# Substitutions in an antibody Fv modelled against a helix-turn-helix regulator

The target is a helix-turn-helix transcriptional regulator from Alphaproteobacteria.

Target sequence: MAKREIPSTKRILARNLRQLRLARGFSQDDLAAEAGLRQALISAIEVGTANPTLDSLDRVASALKIDLSILLDRAAR

Starting Fv, with VH and VL each numbered sequentially: VH: QVQLQESGPGLVKPSQTLSLTCSFSGFSLFNINTALGWIRQPSGKGLEWLAHINYEDRKFYNPSLKSRLTISKDTSKNQVSLKITSVTAADTAVYFCAHLGFPLNYSGYWGQGTLVTVSS VL: DIQMTQSTSSLSASVGDRVTITCRASQSIADDLNWYQQKPGKAVKLLIYYADNLESGVPSRFSGSGSGTDYTLTISSLQQEDFATYFCQQTYTSSLTFGQGTKLEIK

Backbone model:
């Protein structure tokens, strides 16, 4: 089954973004508004289908008040 | 090393408030996306999540129990507390505290649990 | 709220057997699923997180698989120390719901 071959970076990003957003009590709309992005992009990142730009990830990190590296962190190894 | 220790009253009478404390070491609740939660298990039954509190002092409660639960933290003492009001025999269980790992909210470290019996 | 169903409450097997334990979510949980082992008198132990990641210190005979709503814990060659109760848990929402548990008994 090819679904296990989804790029690990997109999978990590999807999971980390969702968890960091929920930890802040943000809806996808709340995060999008705070980051100056569209809700559809936040949704696509969290589903794992987006290939967001570095600028978009910087905006997300700023909205969450984290370093960008946290969005890609594999801390739960 | 992450360590968690539950402390509770052992025995509580019906209608009273059950108070539990989790003392922890080896991590800080100031770390981003770190949380500590409470889970219970009645004898011979499954695990039931009750509540958790995270590094930003946001509190998350099991919706079916929310009106009776209060979770709080004291970061200066490395403690998280849970209160359950108006207890009945249905609240008799082993109560665990657990560390919810960043960023997945998985419970990688659990305390040994403390038995609380609700009886007249 | 997301319900987690472990359809088998008790399972008997012999040392050396390959064992599978299943867990079904009431909606897609995007791999936000953990597996735990509970033995009497011992702390609950995380085995698998995010559906298929083996926790450090857990023997390689344990593995997780699945996606969407259907997830599986596999023990490739059952050992005497593996008799325990196994729970799945979703972490897709802040409700952190557990399955009811599957008790693994060794013949």
């Amino acid at each position: 089954m090819a679904k296990r071959e989804i790029p690990s970076t997109k999978r990590i990003l999807a999971r980390n973004l969702r968890q960091l957003r929920l930890a802040r009590g943000f809806s996808q709309d709340d995060l999008a508004a705070e980051a100056g992005l569209r809700q559809a992009l936040i949704s696509a990142i969290e589903v794992g289908t987006a290939n967001p730009t570095l600028d978009s990830l910087d905006r997300v990190a700023s909205a969450l008040k984290i370093d960008l590296s946290i969005l890609l962190d594999r801390a739960a190894r | 090393q992450v360590q968690l220790q539950e402390s509770g009253p052992g025995l509580v009478k019906p209608s009273q408030t059950l108070s539990l404390t989790c003392s922890f070491s080896g991590f800080s609740l100031f770390n981003i996306n770190t949380a500590l939660g409470w889970i219970r298990q009645p004898s011979g039954k499954g695990l039931e999540w009750l509540a958790h509190i995270n590094y930003e002092d946001r509190k998350f409660y099991n919706p079916s129990l929310k009106s009776r639960l209060t979770i709080s933290k004291d970061t200066s003492k490395n403690q998280v507390s849970l209160k359950i009001t108006s207890v009945t025999a249905a609240d008799t269980a082993v109560y665990f505290c657990a560390h919810l790992g960043f960023p997945l909210n998985y419970s990688g470290y659990w305390g040994q649990g403390t038995l609380v019996t609700v009886s007249s | 709220d997301i319900q987690m169903t472990q359809s088998t409450s008790s399972l008997s097997a012999s040392v050396g057997d390959r064992v599978t334990i299943t867990c079904r979510a009431s909606q897609s949980i995007a791999d936000d699923l953990n597996w735990y082992q509970q033995k009497p008198g011992k702390a609950v132990k995380l085995l698998i997180y995010y559906a298929d990641n083996l926790e450090s210190g857990v023997p390689s005979r344990f593995s997780g698989s699945g996606s969407g709503t259907d997830y599986t814990l596999t023990i490739s060659s059952l050992q005497q120390e593996d008799f325990a109760t196994y729970f799945c848990q979703q972490t897709y929402t802040s409700s952190l719901t557990f399955g009811q548990g599957t008790k693994l008994e060794i013949k």

All structures and changes in binding described here are computational predictions, not laboratory measurements.

## CDR-H3 and the surrounding surface

Candidate 1 changes F to I at position 102 of VH and Y to F at position 49 of VL. VH F102 rests against target L20 and I70. VL Y49, a framework residue, lies against target A76 and R77 and hydrogen-bonds to the backbone of that alanine. The pair is computed to be unfavorable, and the starting design remains the parent sequence. No reliable pose emerges. Loss of the tyrosine hydroxyl or of the aromatic ring in VH could be responsible.

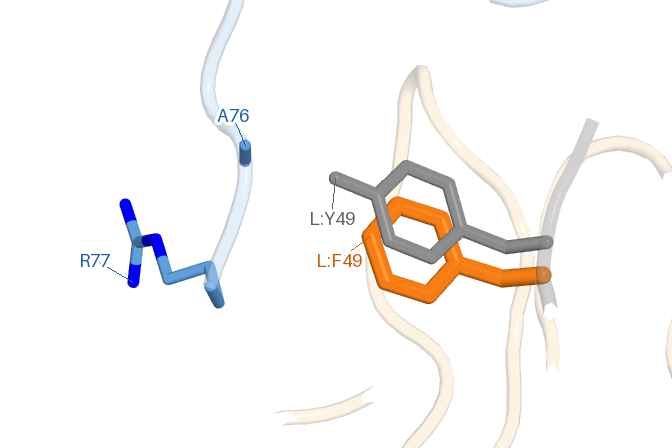
Y to F at VL position 49, with the old side chain in gray, the new one in orange and target A76 and R77 in blue. Each close-up shows one of several predicted models, with close polar atoms joined by dashes; the text follows the consensus of the predictions, so the two can differ.

Candidate 2 combines N to M at position 33 and P to S at position 103 of VH with L to Q at position 54 of VL. VH N33 grazes target L20, VH P103 sits against target N16 and Q19, and VL L54 just reaches target R77. This set is computed to be favorable and becomes the parent sequence. VH M33 now packs against target L20, while VH S103 makes only light contacts and VL Q54 no lasting ones. VH I32 gains target I70 and VH Y55 gains target A23, although VH F102 leaves target L20. A flexible, nonpolar methionine plausibly suits the leucine better than asparagine does, but its contribution is not isolated.

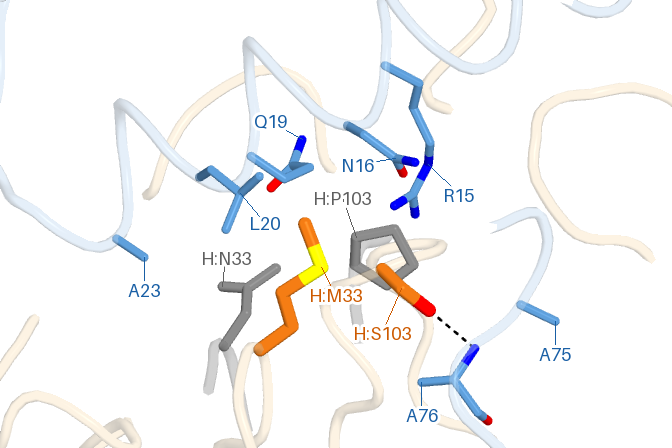
P to S at VH position 103 and N to M at VH position 33, with target R15, N16, Q19, L20, A23, A75 and A76.

Candidate 3 alters CDR-L3, with T to I at position 91 and S to A at position 94 of VL. The backbone of VL T91 hydrogen-bonds to target Q19, and VL S94 brushes target L22. The result is computed to be unfavorable. VL I91 keeps the bond and adds packing against target Q19, while VL A94 stays marginal. The pose shifts, however, and despite new contacts elsewhere, VH I32 loses target L20 and I70. The larger isoleucine may reposition the Fv at the expense of that hydrophobic patch.

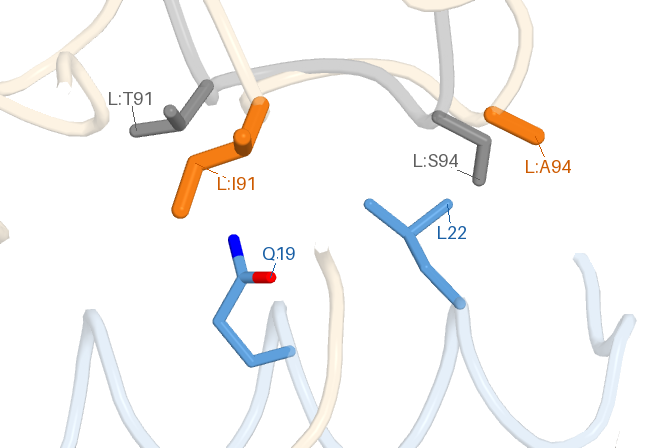
T to I at VL position 91 and S to A at VL position 94, with target Q19 and L22.

Candidate 4 carries S to P at position 103 of VH, with D to G at position 31 and S to A at position 94 of VL. VL D31 forms salt bridges with target R4 and R11, whereas both serines touch the target only lightly. Together the substitutions are computed to be unfavorable. VL G31 has no stable partner, VH P103 and VL A94 remain peripheral, and VH I32 loses target I70. Removing a carboxylate that faces arginines is a likely cost.

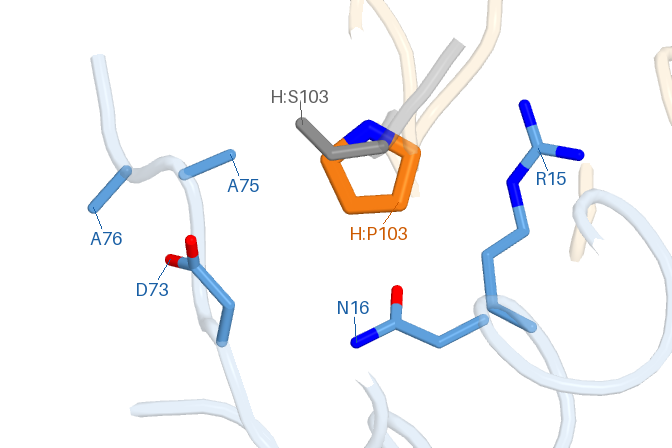
S to P at VH position 103, with target R15, N16, D73, A75 and A76.

Candidate 5 rewrites part of CDR-H3: S to P at position 103, L to Y at position 104 and N to A at position 105 of VH. VH S103 skims the target, VH L104 packs against target A75, and VH N105 both packs against and hydrogen-bonds to target Q19. The new loop is computed to be unfavorable. VH P103 meets target N16 and Q19, and VH Y104 hydrogen-bonds to target R15 and the backbone of target A75. These gains may be outweighed by the missing asparagine bond and by contacts lost elsewhere, with target R11, A23 and I70.

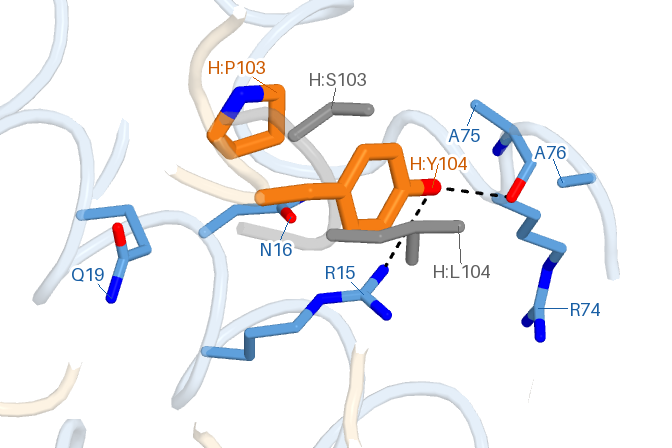
L to Y at VH position 104 and S to P at VH position 103, with target R15, N16, Q19, R74, A75 and A76.

Candidate 6 pairs N to P at position 105 of VH with the reversion Q to L at position 54 of VL. VH N105 hydrogen-bonds to target Q19, and VL Q54 has no regular partner. This candidate is computed to be unfavorable. VH P105 only grazes target R77, VL L54 stays unengaged, and VH Y55 loses target A23. Proline has no side-chain amide and restricts the backbone, either of which could matter here.

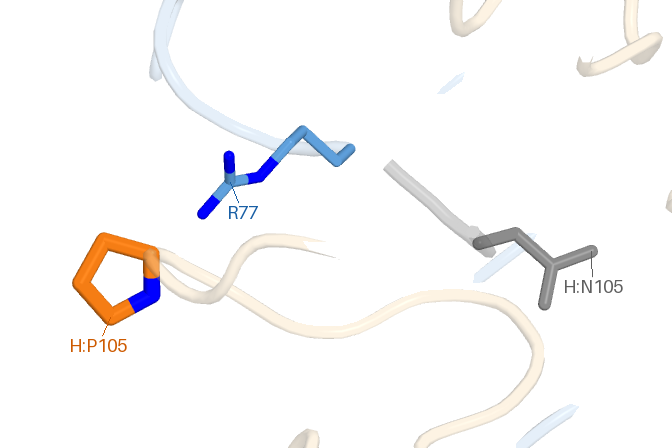
N to P at VH position 105 near target R77, with the old binder superimposed on the new pose.

## The heavy-chain loops and CDR-L3

Candidate 7 introduces I to P at position 32 and A to I at position 35 of VH, both in CDR-H1. VH I32 covers a hydrophobic patch of target L20, I66 and I70, while VH A35 makes no consistent contact. The effect is computed to be strongly unfavorable. In a shifted pose, VH P32 retains only a faint contact with target I66, and VH I35 meets target A23 as VH Y55 loses it. Proline probably covers the patch poorly, and the added bulk at VH position 35 may also displace the Fv.

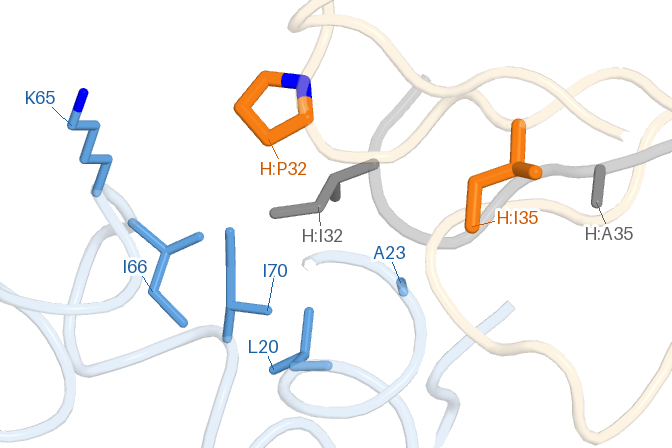
I to P at VH position 32 and A to I at VH position 35, with target L20, A23, K65, I66 and I70.

Candidate 8 changes Y to I at position 55 of VH and S to M at position 94 of VL. VH Y55 leans on target A23, and VL S94 scarcely reaches target L22. The combination is computed to be unfavorable. VL M94 does pack against the leucine, but VH I55 falls out of contact, VH E56 loses its packing with target R24, and VH I32 trades target I70 for target A23 and R24. The light-chain gain apparently fails to offset the disturbance around CDR-H2.

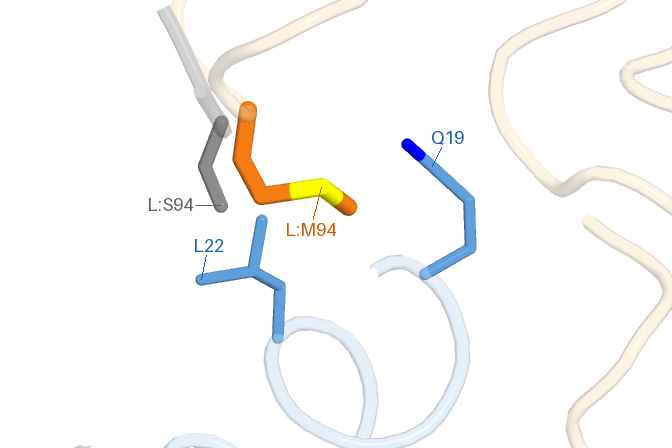
S to M at VL position 94, with target Q19 and L22.

Candidate 9 makes G to T at position 108 of VH and S to A at position 94 of VL. VH G108, in CDR-H3, has no persistent target contact, and VL S94 lightly touches target L22. The pair is computed to be favorable, and both substitutions enter the parent sequence. Neither new side chain gains a contact, so local packing does not explain the result. Elsewhere, VH M33 adds target Q19, VH N105 hydrogen-bonds to target D73, and the VH Y106 backbone bonds to target R77. Replacing a flexible glycine may reshape CDR-H3, although neither substitution is tested alone.

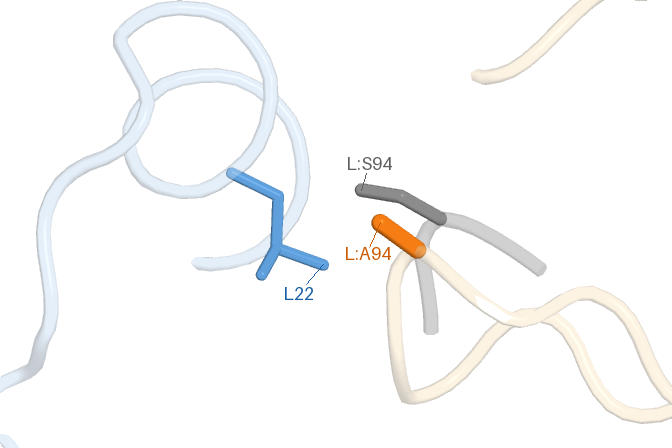
S to A at VL position 94, beside target L22.

Candidate 10 combines F to D at position 30, I to P at position 32 and S to P at position 103, all in VH. In the updated parent sequence, VH F30 is unengaged, VH I32 packs against target L20, and VH S103 brushes target R77. These changes are computed to be strongly unfavorable. The pose moves and VH P103 settles against target L20 and A76, but neither VH D30 nor VH P32 holds a contact, and VH M33 loses target Q19 and L20. Disruption of CDR-H1 packing is a plausible cause.

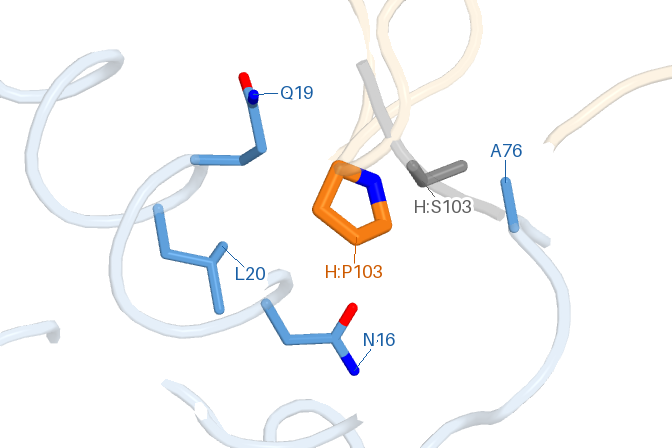
S to P at VH position 103, with target N16, Q19, L20 and A76.

## CDR-H2, CDR-L1 and CDR-L2

Candidate 11 carries R to I at position 58 of VH and N to W at position 53 of VL. VH R58 lies along target R24 and G25, hydrogen-bonding to the backbone of the former, and VL N53 skims target R4 and R11. The outcome is computed to be strongly unfavorable. VL W53 packs against target I12, R15 and R74, while VH I58 keeps only its packing with target R24. VH I32, Y55 and Y106 also lose contacts. Isoleucine cannot replace the arginine's hydrogen bond, and accommodating tryptophan may unsettle the rest of the interface.

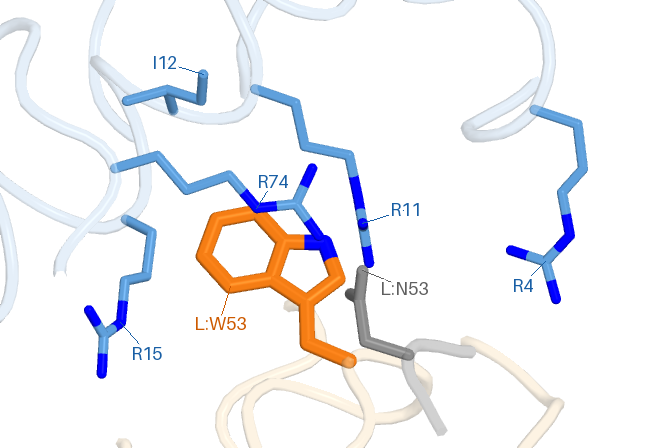
N to W at VL position 53, with target R4, R11, I12, R15 and R74.

Candidate 12 joins F to H at position 60 of VH with D to G at position 31 of VL. VH F60 grazes target L22 and A23, and VL D31 forms a salt bridge with target R11. This pairing is computed to be strongly unfavorable, and the complex is too uncertain for new contacts to be assigned. Glycine cannot keep the charge pair, as in candidate 4, and the more polar histidine may add a cost of its own.

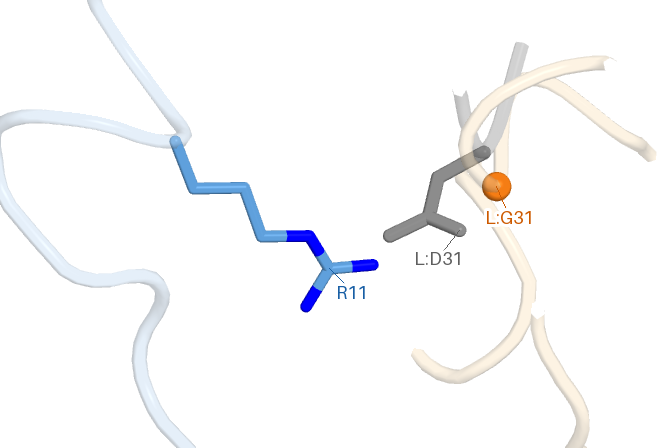
D to G at VL position 31, with target R11.

## CDR-H1, CDR-H3 and neighboring loops

Candidate 13 has A to I at position 35 and L to Y at position 104 of VH, plus T to I at position 91 of VL. VH A35 has no firm contact, VH L104 now rests on target I12, and the VL T91 backbone bonds to target Q19. The set is computed to be strongly unfavorable. No dependable pose is obtained, but every substitution enlarges a side chain, so crowding is one possible explanation.

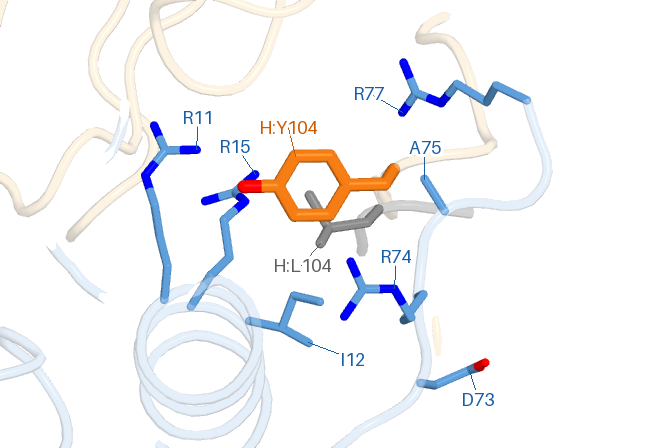
L to Y at VH position 104, overlaid on the parent pose, with target R11, I12, R15, D73, R74, A75 and R77.

Candidate 14 brings together I to P at position 32 of VH and T to I at position 91 of VL. The original residues contact target L20 and Q19, respectively. Their joint replacement is computed to be strongly unfavorable, and the Fv cannot be placed with confidence. Both substitutions appeared in earlier candidates with shifted poses, suggesting that they may disturb how the loops sit on this target helix.

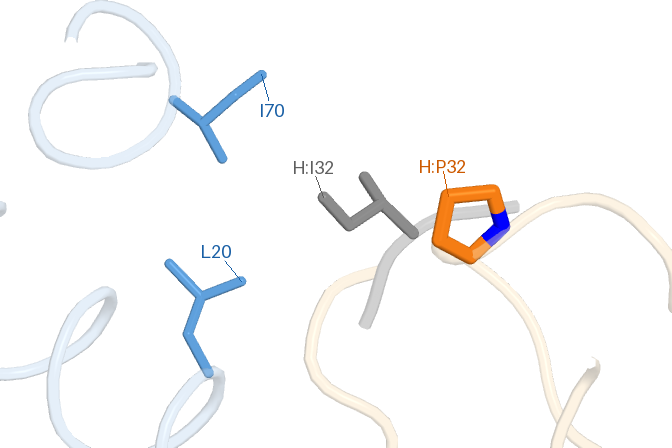
I to P at VH position 32, overlaid on the parent pose, with target L20 and I70.

Candidate 15 changes M to T at position 33 and F to I at position 60 of VH. VH M33 packs against target Q19 and L20, while VH F60 lies at the fringe of target L22 and A23. The candidate is computed to be strongly unfavorable, with no trustworthy pose. The shorter, more polar threonine probably lacks methionine's reach, though loss of the aromatic ring could also contribute.

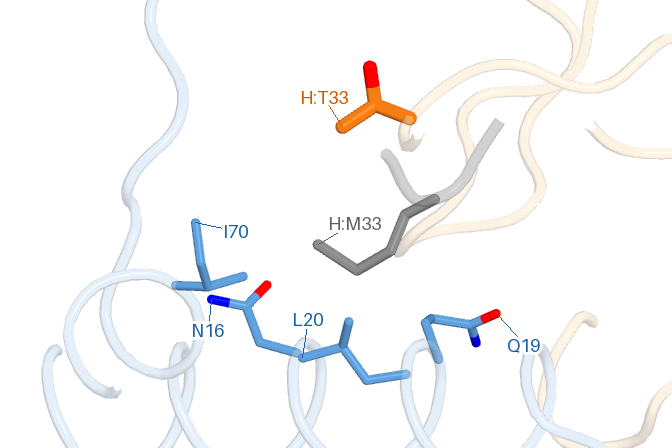
M to T at VH position 33, overlaid on the parent pose, with target N16, Q19, L20 and I70.

Candidate 16 combines L to Y at position 104 of VH with D to G at position 31 of VL. VH L104 contacts target I12, and VL D31 pairs with target R11. Making both changes is computed to be strongly unfavorable and leaves the pose unresolved. The salt bridge is necessarily lost, and tyrosine may fit poorly in the space that leucine occupies.

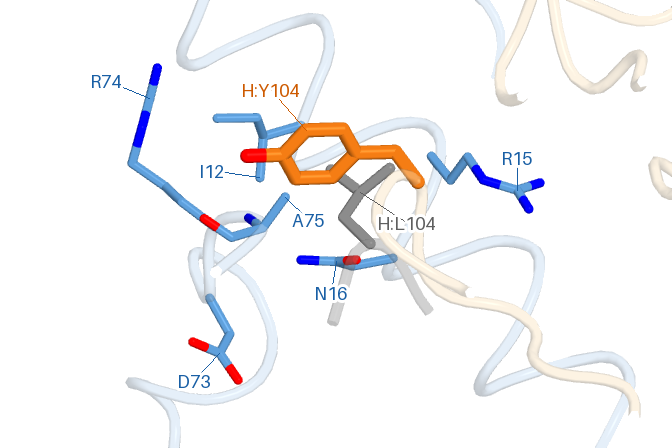
L to Y at VH position 104, overlaid on the parent pose, with target I12, R15, N16, D73, R74 and A75.

Candidate 17 carries I to P at position 32, S to P at position 103 and L to Y at position 104 of VH. VH I32 and L104 pack against target L20 and I12, respectively, and VH S103 just reaches target R77. This combination is computed to be strongly unfavorable. In an altered pose, VH Y104 lies against target R15 and bonds to the backbone of target R74, while VH P103 makes only glancing contacts. VH P32 disengages, VH M33 loses target Q19 and L20, and VH Y55 loses target A23. The new CDR-H3 contacts seem unable to compensate for that lost packing.

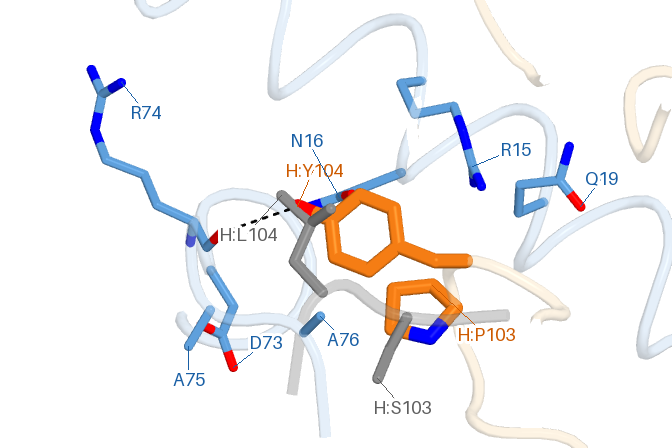
L to Y at VH position 104 and S to P at VH position 103, with the old binder superimposed on the new pose and target R15, N16, Q19 and D73 to A76 drawn.

## The interface as a whole

The best design is candidate 9, which is computed to be much more favorable than the starting Fv, with a moderately confident predicted interface. It carries VH M33, S103 and T108, and VL Q54 and A94.

Final sequence: VH: QVQLQESGPGLVKPSQTLSLTCSFSGFSLFNIMTALGWIRQPSGKGLEWLAHINYEDRKFYNPSLKSRLTISKDTSKNQVSLKITSVTAADTAVYFCAHLGFSLNYSTYWGQGTLVTVSS VL: DIQMTQSTSSLSASVGDRVTITCRASQSIADDLNWYQQKPGKAVKLLIYYADNQESGVPSRFSGSGSGTDYTLTISSLQQEDFATYFCQQTYTASLTFGQGTKLEIK

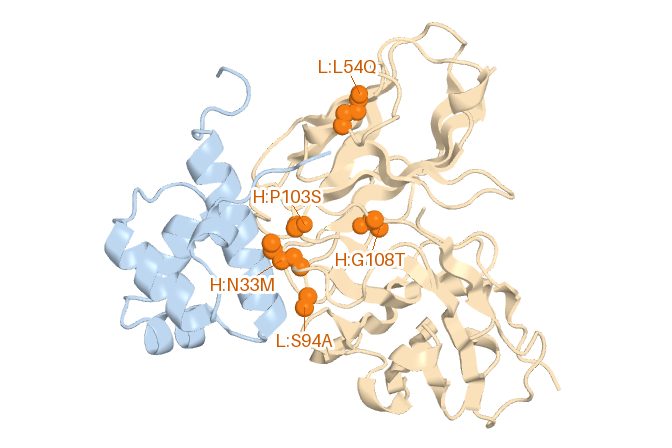
The final complex, with the target in pale blue, the binder in pale orange and side chains that differ from the start as orange spheres.

The predictions favor nonpolar side chains over target L20, supplied by VH I32 and M33. Beside them, CDR-H2 meets target A23 to G25 through the aromatic VH Y55 and hydrogen bonds from VH N54 and R58. In CDR-H3, the preferred design places VH F102 against target Q19, the aliphatic VH L104 against target I12, and the polar VH N105 beside target D73. The target's arginines are matched by acidic residues: VL D31 with target R11, VL D52 with target R4 and R11, VL D32 with target R15 and R18, and VL E55 with target R77. Of these acids, only VL D31 is varied.

Because substitutions are always made in groups, the cautions are also inferences. The predictions disfavor candidates with proline at VH position 32, tyrosine at VH position 104, glycine at VL position 31, or isoleucine at VH position 35 or VL position 91, as well as those lacking the hydrogen-bonding side chains of VH R58 or N105. They favor preserving the hydrophobic patch and the charge pairs over adding a bulky side chain that gains local contacts while others are lost.